Engineer: The site on this target, an AP-4-A phosphorylase from unclassified Candidatus Cloacimonadota, mixes glutamates and lysines with hydrophobic side chains across a helix and a strand. How does a nanobody cover such a surface when taking water away from charges is costly?

The target is: MNCPFCQIPEDKIIGENQHFFAIWDIHPISQGHCLIISKRHVEDFFALTPEEASSLHELAQETRELLAAKYQPKGFNLLMNCGASAGQSVFHFHLHIMPSYGGVMSGLKNIGRSLMQKFSGAL

The starting nanobody is: QVQLQESGGGLVQAGGSLRLSCAASGHTSIVRTMGWFRQAPGKEREFVGAIKLVSGSTSYADSVKDRFTISRDNAKNTVYLEMNNLKPEDTAVYYCAAGELFTDRSYLPSEYDYWGQGTQVTVSS

The two are predicted to dock like this:
């Protein structure tokens, strides 16, 4: 079937640069959860060129700054699923940026549960 | 809420130069793009140029390319439009605009959430 990330409407884009664009995740696990998606159809992080990797870091920095200004998170989780066994279900590069607002007993337990809930259909 | 205040407009002879300023105040931390638009009497508002505040990337309308430069001072929440080799057809009210988006569609007025009151630039022959 067609790649859903190749068909993102322009009015969903919240920011972009030469090689990447950002959108809000339609099923966010936290307030401000967004995706940075490659403009070129490539499968994962390991298929990026060095120029693309630099462009990814630049857009991620700009996106993080917007999220920090809007939502004042305590931190961020960045996730790139590479391969079906790692939970990748769309084989077009995307980086999850998931703001964290903290909590007692560790963000790792909370993010692990949230990731299972978000990606359970991919298993 | 973001408020924008343009300044630096005035009368200048053709071939001259002028620098406009746009100072942002309020919740300026959410602003990602600032742009300049202009409107001559009887015409529609047209794009002049824009800057993405974090990357510093700029874009310009073809009619002003190579004559106009946008710069920023993020510490002062201010952007500038330096206009060189001015022509009578540059006569217009110049508007500063600001938005939370940082897309490649900065030439569209609908991409901006906040607008200044405008400053008049008049270029005499």
């Amino acid at each position: 079937m067609n790649c859903p990330f190749c068909q993102i409407p322009e009015d969903k884009i919240i920011g972009e640069n030469q090689h990447f664009f950002a959108i809000w995740d339609i099923h966010p696990i936290s307030q401000g959860h967004c995706l940075i998606i490659s403009k070129r159809h490539v499968e994962d992080f390991f298929a990026l060129t060095p120029e693309e990797a630099s462009s990814l870091h630049e857009l991620a920095q700009e996106t993080r700054e917007l999220l920090a200004a809007k939502y004042q998170p305590k931190g961020f989780n960045l996730l790139m699923n590479c391969g079906a066994s790692a939970g990748q279900s769309v084989f077009h590069f995307h980086l999850h940026i998931m703001p964290s607002y903290g909590g007692v007993m560790s963000g790792l337990k909370n993010i692990g549960r949230s990731l299972m809930q978000k990606f359970s259909g991919a298993l | 809420q973001v408020q924008l205040q343009e300044s630096g407009g005035g009368l200048v002879q053709a071939g001259g130069s002028l620098r406009l300023s746009c100072a942002a105040s309020g919740h300026t931390s959410i602003v990602r793009t600032m742009g300049w638009f202009r409107q001559a009497p009887g015409k529609e508002r047209e794009f002049v140029g824009a800057i993405k505040l974090v990357s510093g990337s700029t874009s310009y309308a073809d009619s002003v390319k190579d004559r106009f430069t946008i710069s920023r001072d993020n510490a002062k929440n201010t952007v500038y439009l330096e206009m060189n080799n001015l022509k009578p057809e540059d006569t217009a009210v110049y508007y500063c605009a600001a938005g939370e988006l940082f897309t490649d569609r900065s030439y569209l007025p609908s991409e901006y959430d906040y607008w200044g009151q405008g400053t008049q630039v008049t270029v005499s022959s």

Analyst: Every structure and outcome here is a computed prediction, with no binding measurement behind it. Numbering runs sequentially along each chain and follows no antibody scheme. Each variant is compared with its parent, the best design so far.

Engineer: In the binder's CDR3, Phe102 to Trp with Asp104 to Glu: good idea or bad idea for binding?

Analyst: Bad idea; predicted binding drops sharply. In the parent, Phe102 pairs its backbone with target Ile14 and Glu16 and nestles against Ile14, Gly15, Leu59 and Glu62, while Asp104 forms a salt bridge with target Lys39. The variant cannot be placed reliably. Larger side chains may crowd the site, but their effects are not separated.

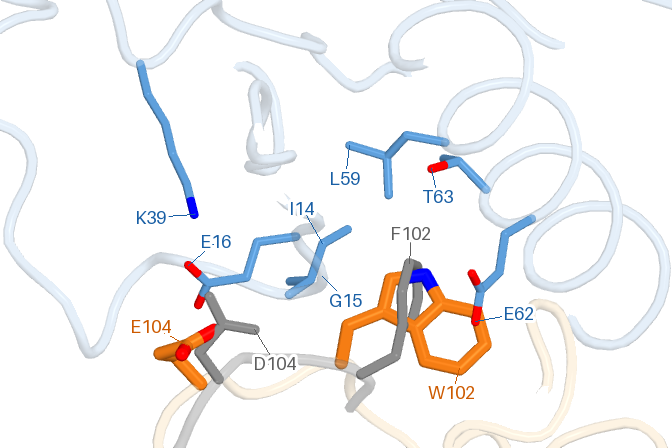
Phe102 to Trp and Asp104 to Glu, overlaid on the parent's pose near target Ile14, Glu16, Lys39 and Leu59, with old side chains gray, new ones orange and target residues blue. Here and below, any dashes link polar atoms that lie close in one sampled model; the text goes by what most predictions agree on, which may be fewer bonds.

Engineer: Is binding preserved, improved or reduced following Asp104 to Leu alone?

Analyst: Greatly reduced, in the prediction. Asp104 sits close to the like charge of target Glu16, but also pairs with Lys39. Leucine removes both charge interactions, and no dependable pose emerges, suggesting that this parent relies on the salt bridge.

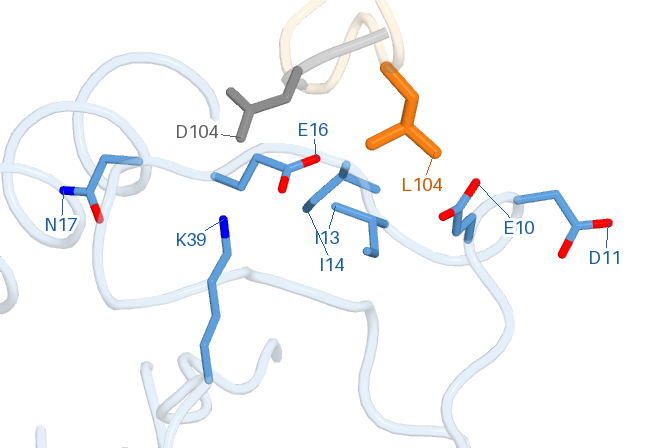
Asp104 to Leu, overlaid on the parent's pose near target Glu16, Asn17 and Lys39.

Engineer: Characterise the binding outcome of Ser29 to Thr with Glu100 to Gln.

Analyst: Severely impaired binding is predicted. Ser29 in CDR1 only grazes target Ala69, whereas Glu100 in CDR3 forms a salt bridge with target Lys70. Losing that charge is the likelier cause, though the mutations come together and the variant's placement is uncertain.

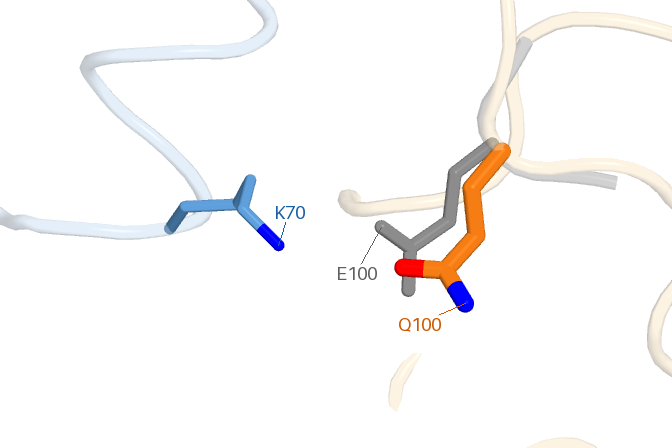
Glu100 to Gln, overlaid on the parent's pose beside target Lys70.

Engineer: Does binding survive Arg32 to Met intact?

Analyst: Yes, and predicted binding improves greatly. In CDR1, Arg32 pairs with Glu65 and leans on Leu66 of the target helix. Methionine gives up the salt bridge but lies against both Glu62 and Leu66, and binder Phe102 gains contact with target Thr63. A flexible, nonpolar chain seems to suit this patch better than a charged one. This variant becomes the parent.

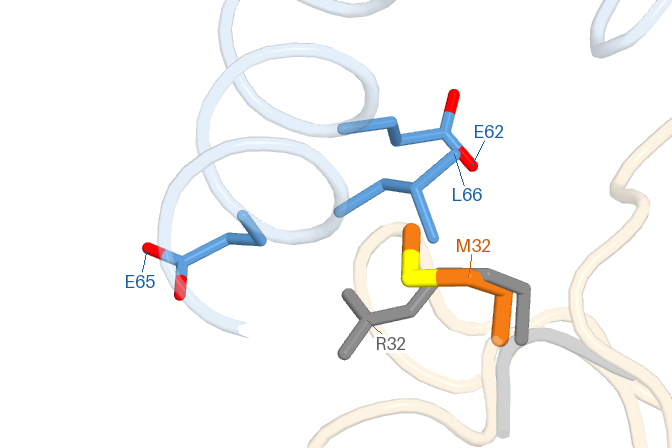
Arg32 to Met beside target Glu62, Glu65 and Leu66.

Engineer: Would the Glu100 to Ile variant be preferred over this parent?

Analyst: No, the parent is expected to bind far better. The salt bridge to target Lys70 disappears and the nanobody adopts a different pose, with Ile100 against the target's Tyr101. That suggests the charge pair helps orient the binder.

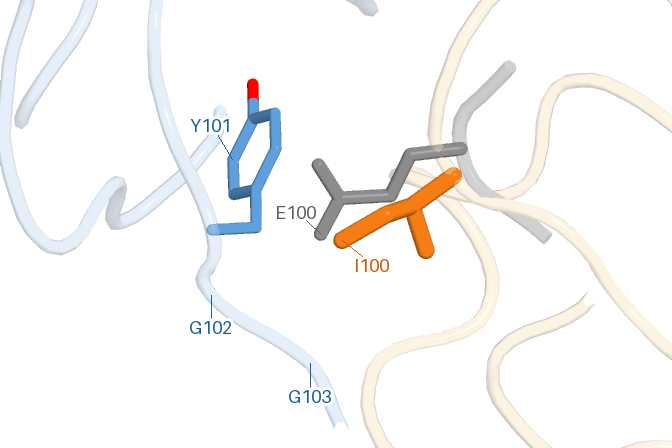
Glu100 to Ile, with the parent overlaid on the new pose near target Tyr101, Gly102 and Gly103.

Engineer: How should Met32 to Arg with Asp104 to Ala rank against the parent?

Analyst: Far below it in predicted binding. The variant undoes the favorable methionine contact with the helix and removes the charge that pairs with target Lys39. Both may contribute, but there is no trustworthy pose to inspect.

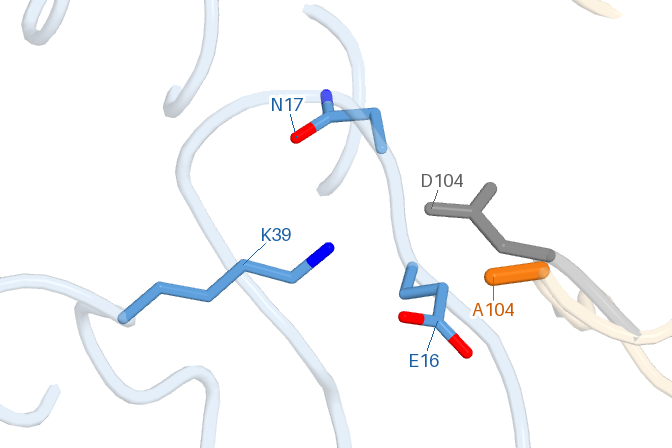
Asp104 to Ala, overlaid on the parent's pose near target Glu16, Asn17 and Lys39.

Engineer: Met32 to Gln with Asp104 to Leu: good idea or bad?

Analyst: Bad idea; modelled binding drops. Gln32 still touches target Leu66 but loses Glu62. Leu104 keeps the backbone hydrogen bond to target Glu16 and rests against Glu16 and Asn17, without the Lys39 bridge. Leucine can therefore be accommodated, although this combination loses to the parent.

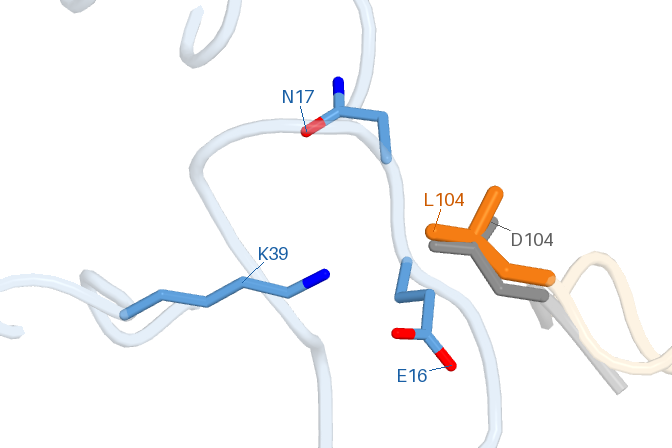
Asp104 to Leu beside target Glu16, Asn17 and Lys39.

Engineer: Is binding preserved, improved or reduced following Phe102 to Leu and Thr103 to Asp?

Analyst: Much reduced, by prediction, with no credible pose. The parent's Phe102 spans from the target strand to Leu59, Glu62, Thr63 and Leu66 on the helix, and Thr103 touches target Ile13, Ile14 and Glu16. Leucine may underfill the ring's space, while aspartate would bring a negative charge near Glu16.

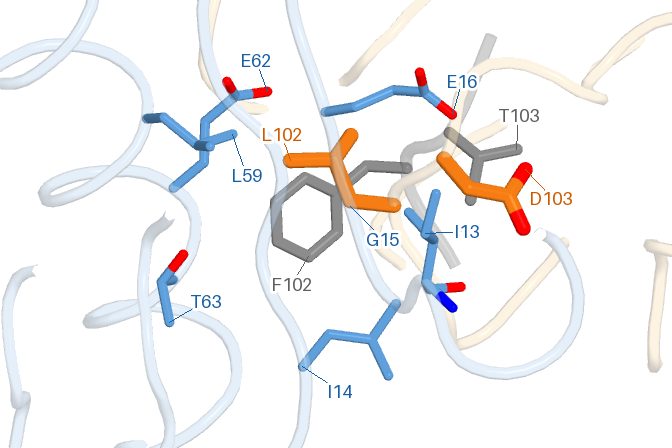
Phe102 to Leu and Thr103 to Asp, overlaid on the parent's pose near target Ile13, Ile14, Glu16 and Leu59.

Engineer: Characterise the outcome of Phe102 to Tyr with Asp104 to Lys.

Analyst: Impaired binding, as computed. Tyr102 keeps the backbone pairing and most ring contacts, adding a hydrogen bond to target Thr63 but losing Leu66. Binder Thr103 gains target Gly15. Lys104 touches target Glu16 and Asn17, yet puts a positive charge beside Lys39. That repulsion plausibly hurts, though tyrosine may share the blame.

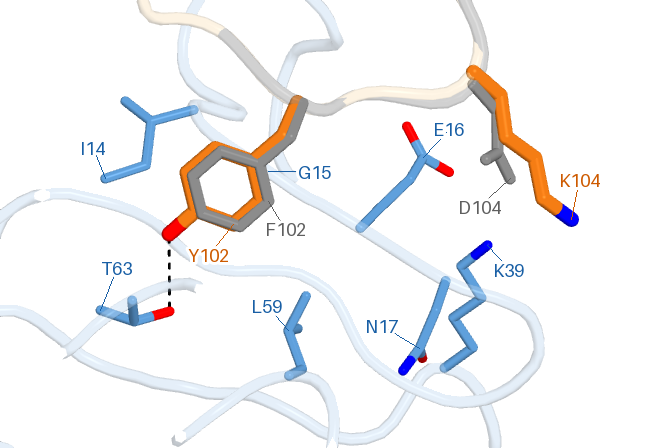
Phe102 to Tyr and Asp104 to Lys among target Glu16, Asn17, Lys39 and Thr63.

Engineer: Does binding survive Met32 to Val with Arg105 to Lys?

Analyst: No, it is predicted to weaken drastically. Arg105 in CDR3 hydrogen bonds to the backbone of target Glu10 and, in this parent, forms a salt bridge with Glu16. Lysine may be unable to do both, and valine may be too short to replace methionine against the helix. Without a reliable pose, both remain guesses.

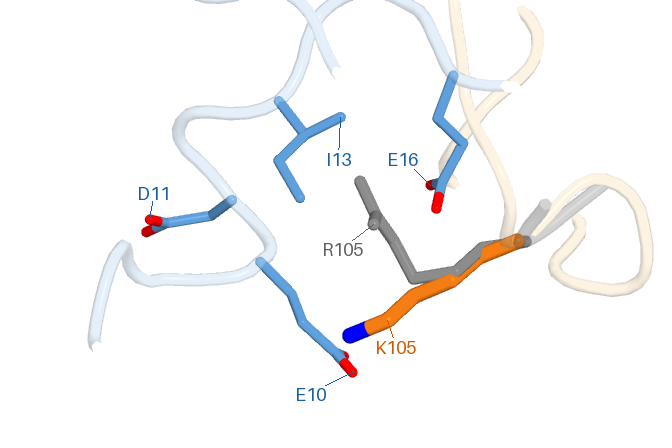
Arg105 to Lys, overlaid on the parent's pose near target Glu10 and Glu16.

Engineer: Would Ile30 to Arg with Leu101 to Phe be preferred over the parent?

Analyst: No, predicted binding is far better for the parent. There, Ile30 touches target Ala69 and Leu101 touches target Ile14, both nonpolar contacts. The variant has no convincing placement. Arginine might be repelled by nearby target Lys70, or phenylalanine might be too bulky.

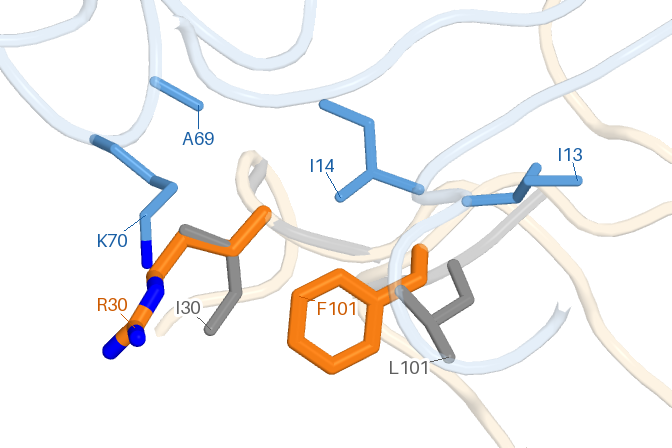
Ile30 to Arg and Leu101 to Phe, overlaid on the parent's pose near target Ile14, Ala69 and Lys70.

Engineer: How should Lys52 to Arg with Asp104 to Leu rank?

Analyst: Above the parent in predicted binding, so both mutations carry forward. Arg52 in CDR2 keeps lysine's hydrogen bond to the backbone of target Glu16 and adds a salt bridge to Glu62, linking strand and helix. Leu104 gives up target Lys39 but lies against Glu16 and Asn17 without charge repulsion. Binder Ile30 gains target Lys70, while Thr103 loses Glu16. Since leucine appears in earlier losing variants, its value seems to depend on context: with Met32 and Arg52 present, the Lys39 bridge may be dispensable.

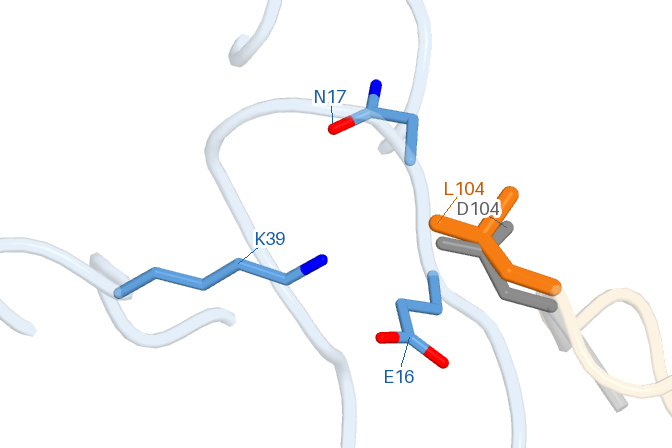
Asp104 to Leu with target Glu16, Asn17 and Lys39.

Engineer: Met32 to Phe with Val54 to Lys: good idea or bad?

Analyst: Bad idea; computed binding falls steeply. Both parent residues lie on the target helix, Met32 against Glu62 and Leu66, and Val54 against Glu62 and Glu65. Lysine looks complementary to those acids, yet no dependable pose results. The rigid ring or the longer charged chain may spoil the fit, but the contacts don't settle it.

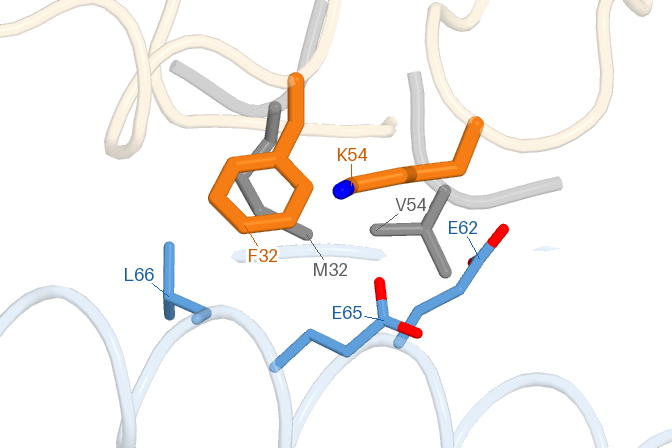
Met32 to Phe and Val54 to Lys near target Glu62, Glu65 and Leu66.

Engineer: Is binding preserved, improved or reduced following Ile30 to Val and Ser55 to Phe?

Analyst: Improved, in the prediction, making this the new parent. Ser55 in CDR2 hardly reaches target Glu62, whereas phenylalanine spreads over Glu58, Gln61 and Glu62, presumably against their carbon segments. Val30 keeps target Ala69 and loses Lys70. The added helix coverage is a plausible explanation, though neither mutation is tested alone.

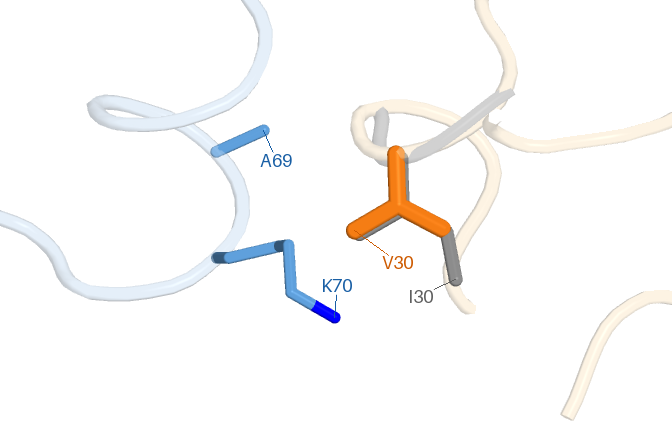
Ile30 to Val beside target Ala69 and Lys70.

Engineer: Characterise the outcome of Phe102 to Ser with Thr103 to Tyr.

Analyst: Heavily impaired binding is predicted, so the parent stays. Serine would vacate the space Phe102 fills between strand and helix, and tyrosine adds bulk where Thr103 touches target Ile13. Either could explain why the variant finds no clear pose.

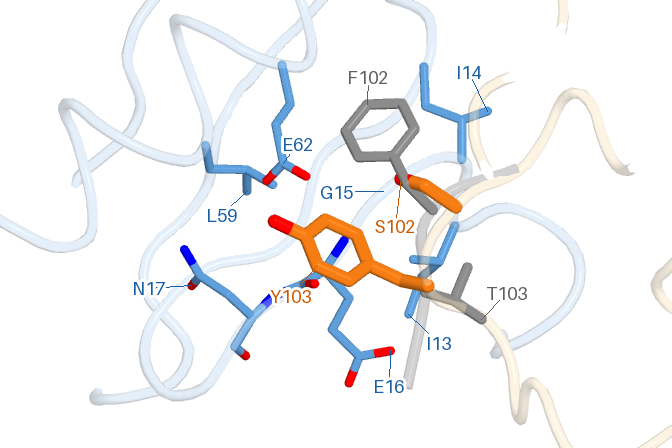
Phe102 to Ser and Thr103 to Tyr, overlaid on the parent's pose near target Ile13, Ile14, Leu59 and Glu62.

Engineer: Which design is best overall?

Analyst: The one carrying Ile30 to Val, Arg32 to Met, Lys52 to Arg, Ser55 to Phe and Asp104 to Leu. Its interface is confidently modelled, and it is predicted to bind far better than the start.

Its sequence is: QVQLQESGGGLVQAGGSLRLSCAASGHTSVVMTMGWFRQAPGKEREFVGAIRLVFGSTSYADSVKDRFTISRDNAKNTVYLEMNNLKPEDTAVYYCAAGELFTLRSYLPSEYDYWGQGTQVTVSS

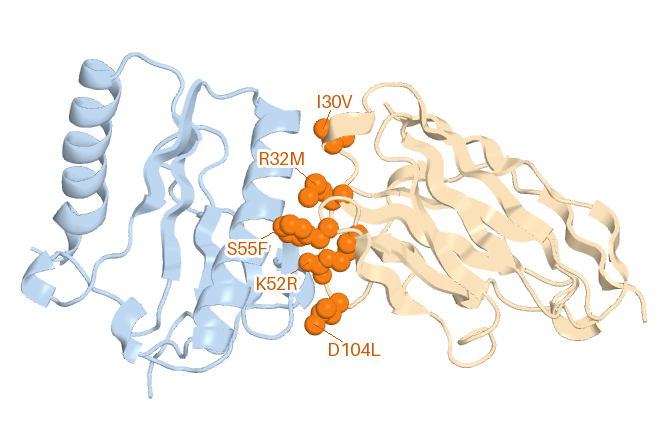
The final complex, with the target pale blue, the binder pale orange and side chains that differ from the start as orange spheres.

Engineer: What does this target want from a binder?

Analyst: The predictions favor a CDR3 that pairs its backbone with target Ile14 and Glu16 and sets Phe102 between strand and helix, flanked by Leu101 and Thr103. Along the helix they favor nonpolar binder residues: flexible Met32, small Val30 and Val54, and aromatic Phe55. The favored charges have specific partners, binder Glu100 with target Lys70, Arg52 with Glu62, and Arg105 with Glu16. Leucine at binder position 104 comes out ahead only alongside Met32 and Arg52.

They disfavor arginine at binder position 32 and loss of the acid at 100. Every variant replacing Phe102 also fares worse, as do those adding a positive charge at 30, 54 or 104, though each of those warnings rests on paired mutations.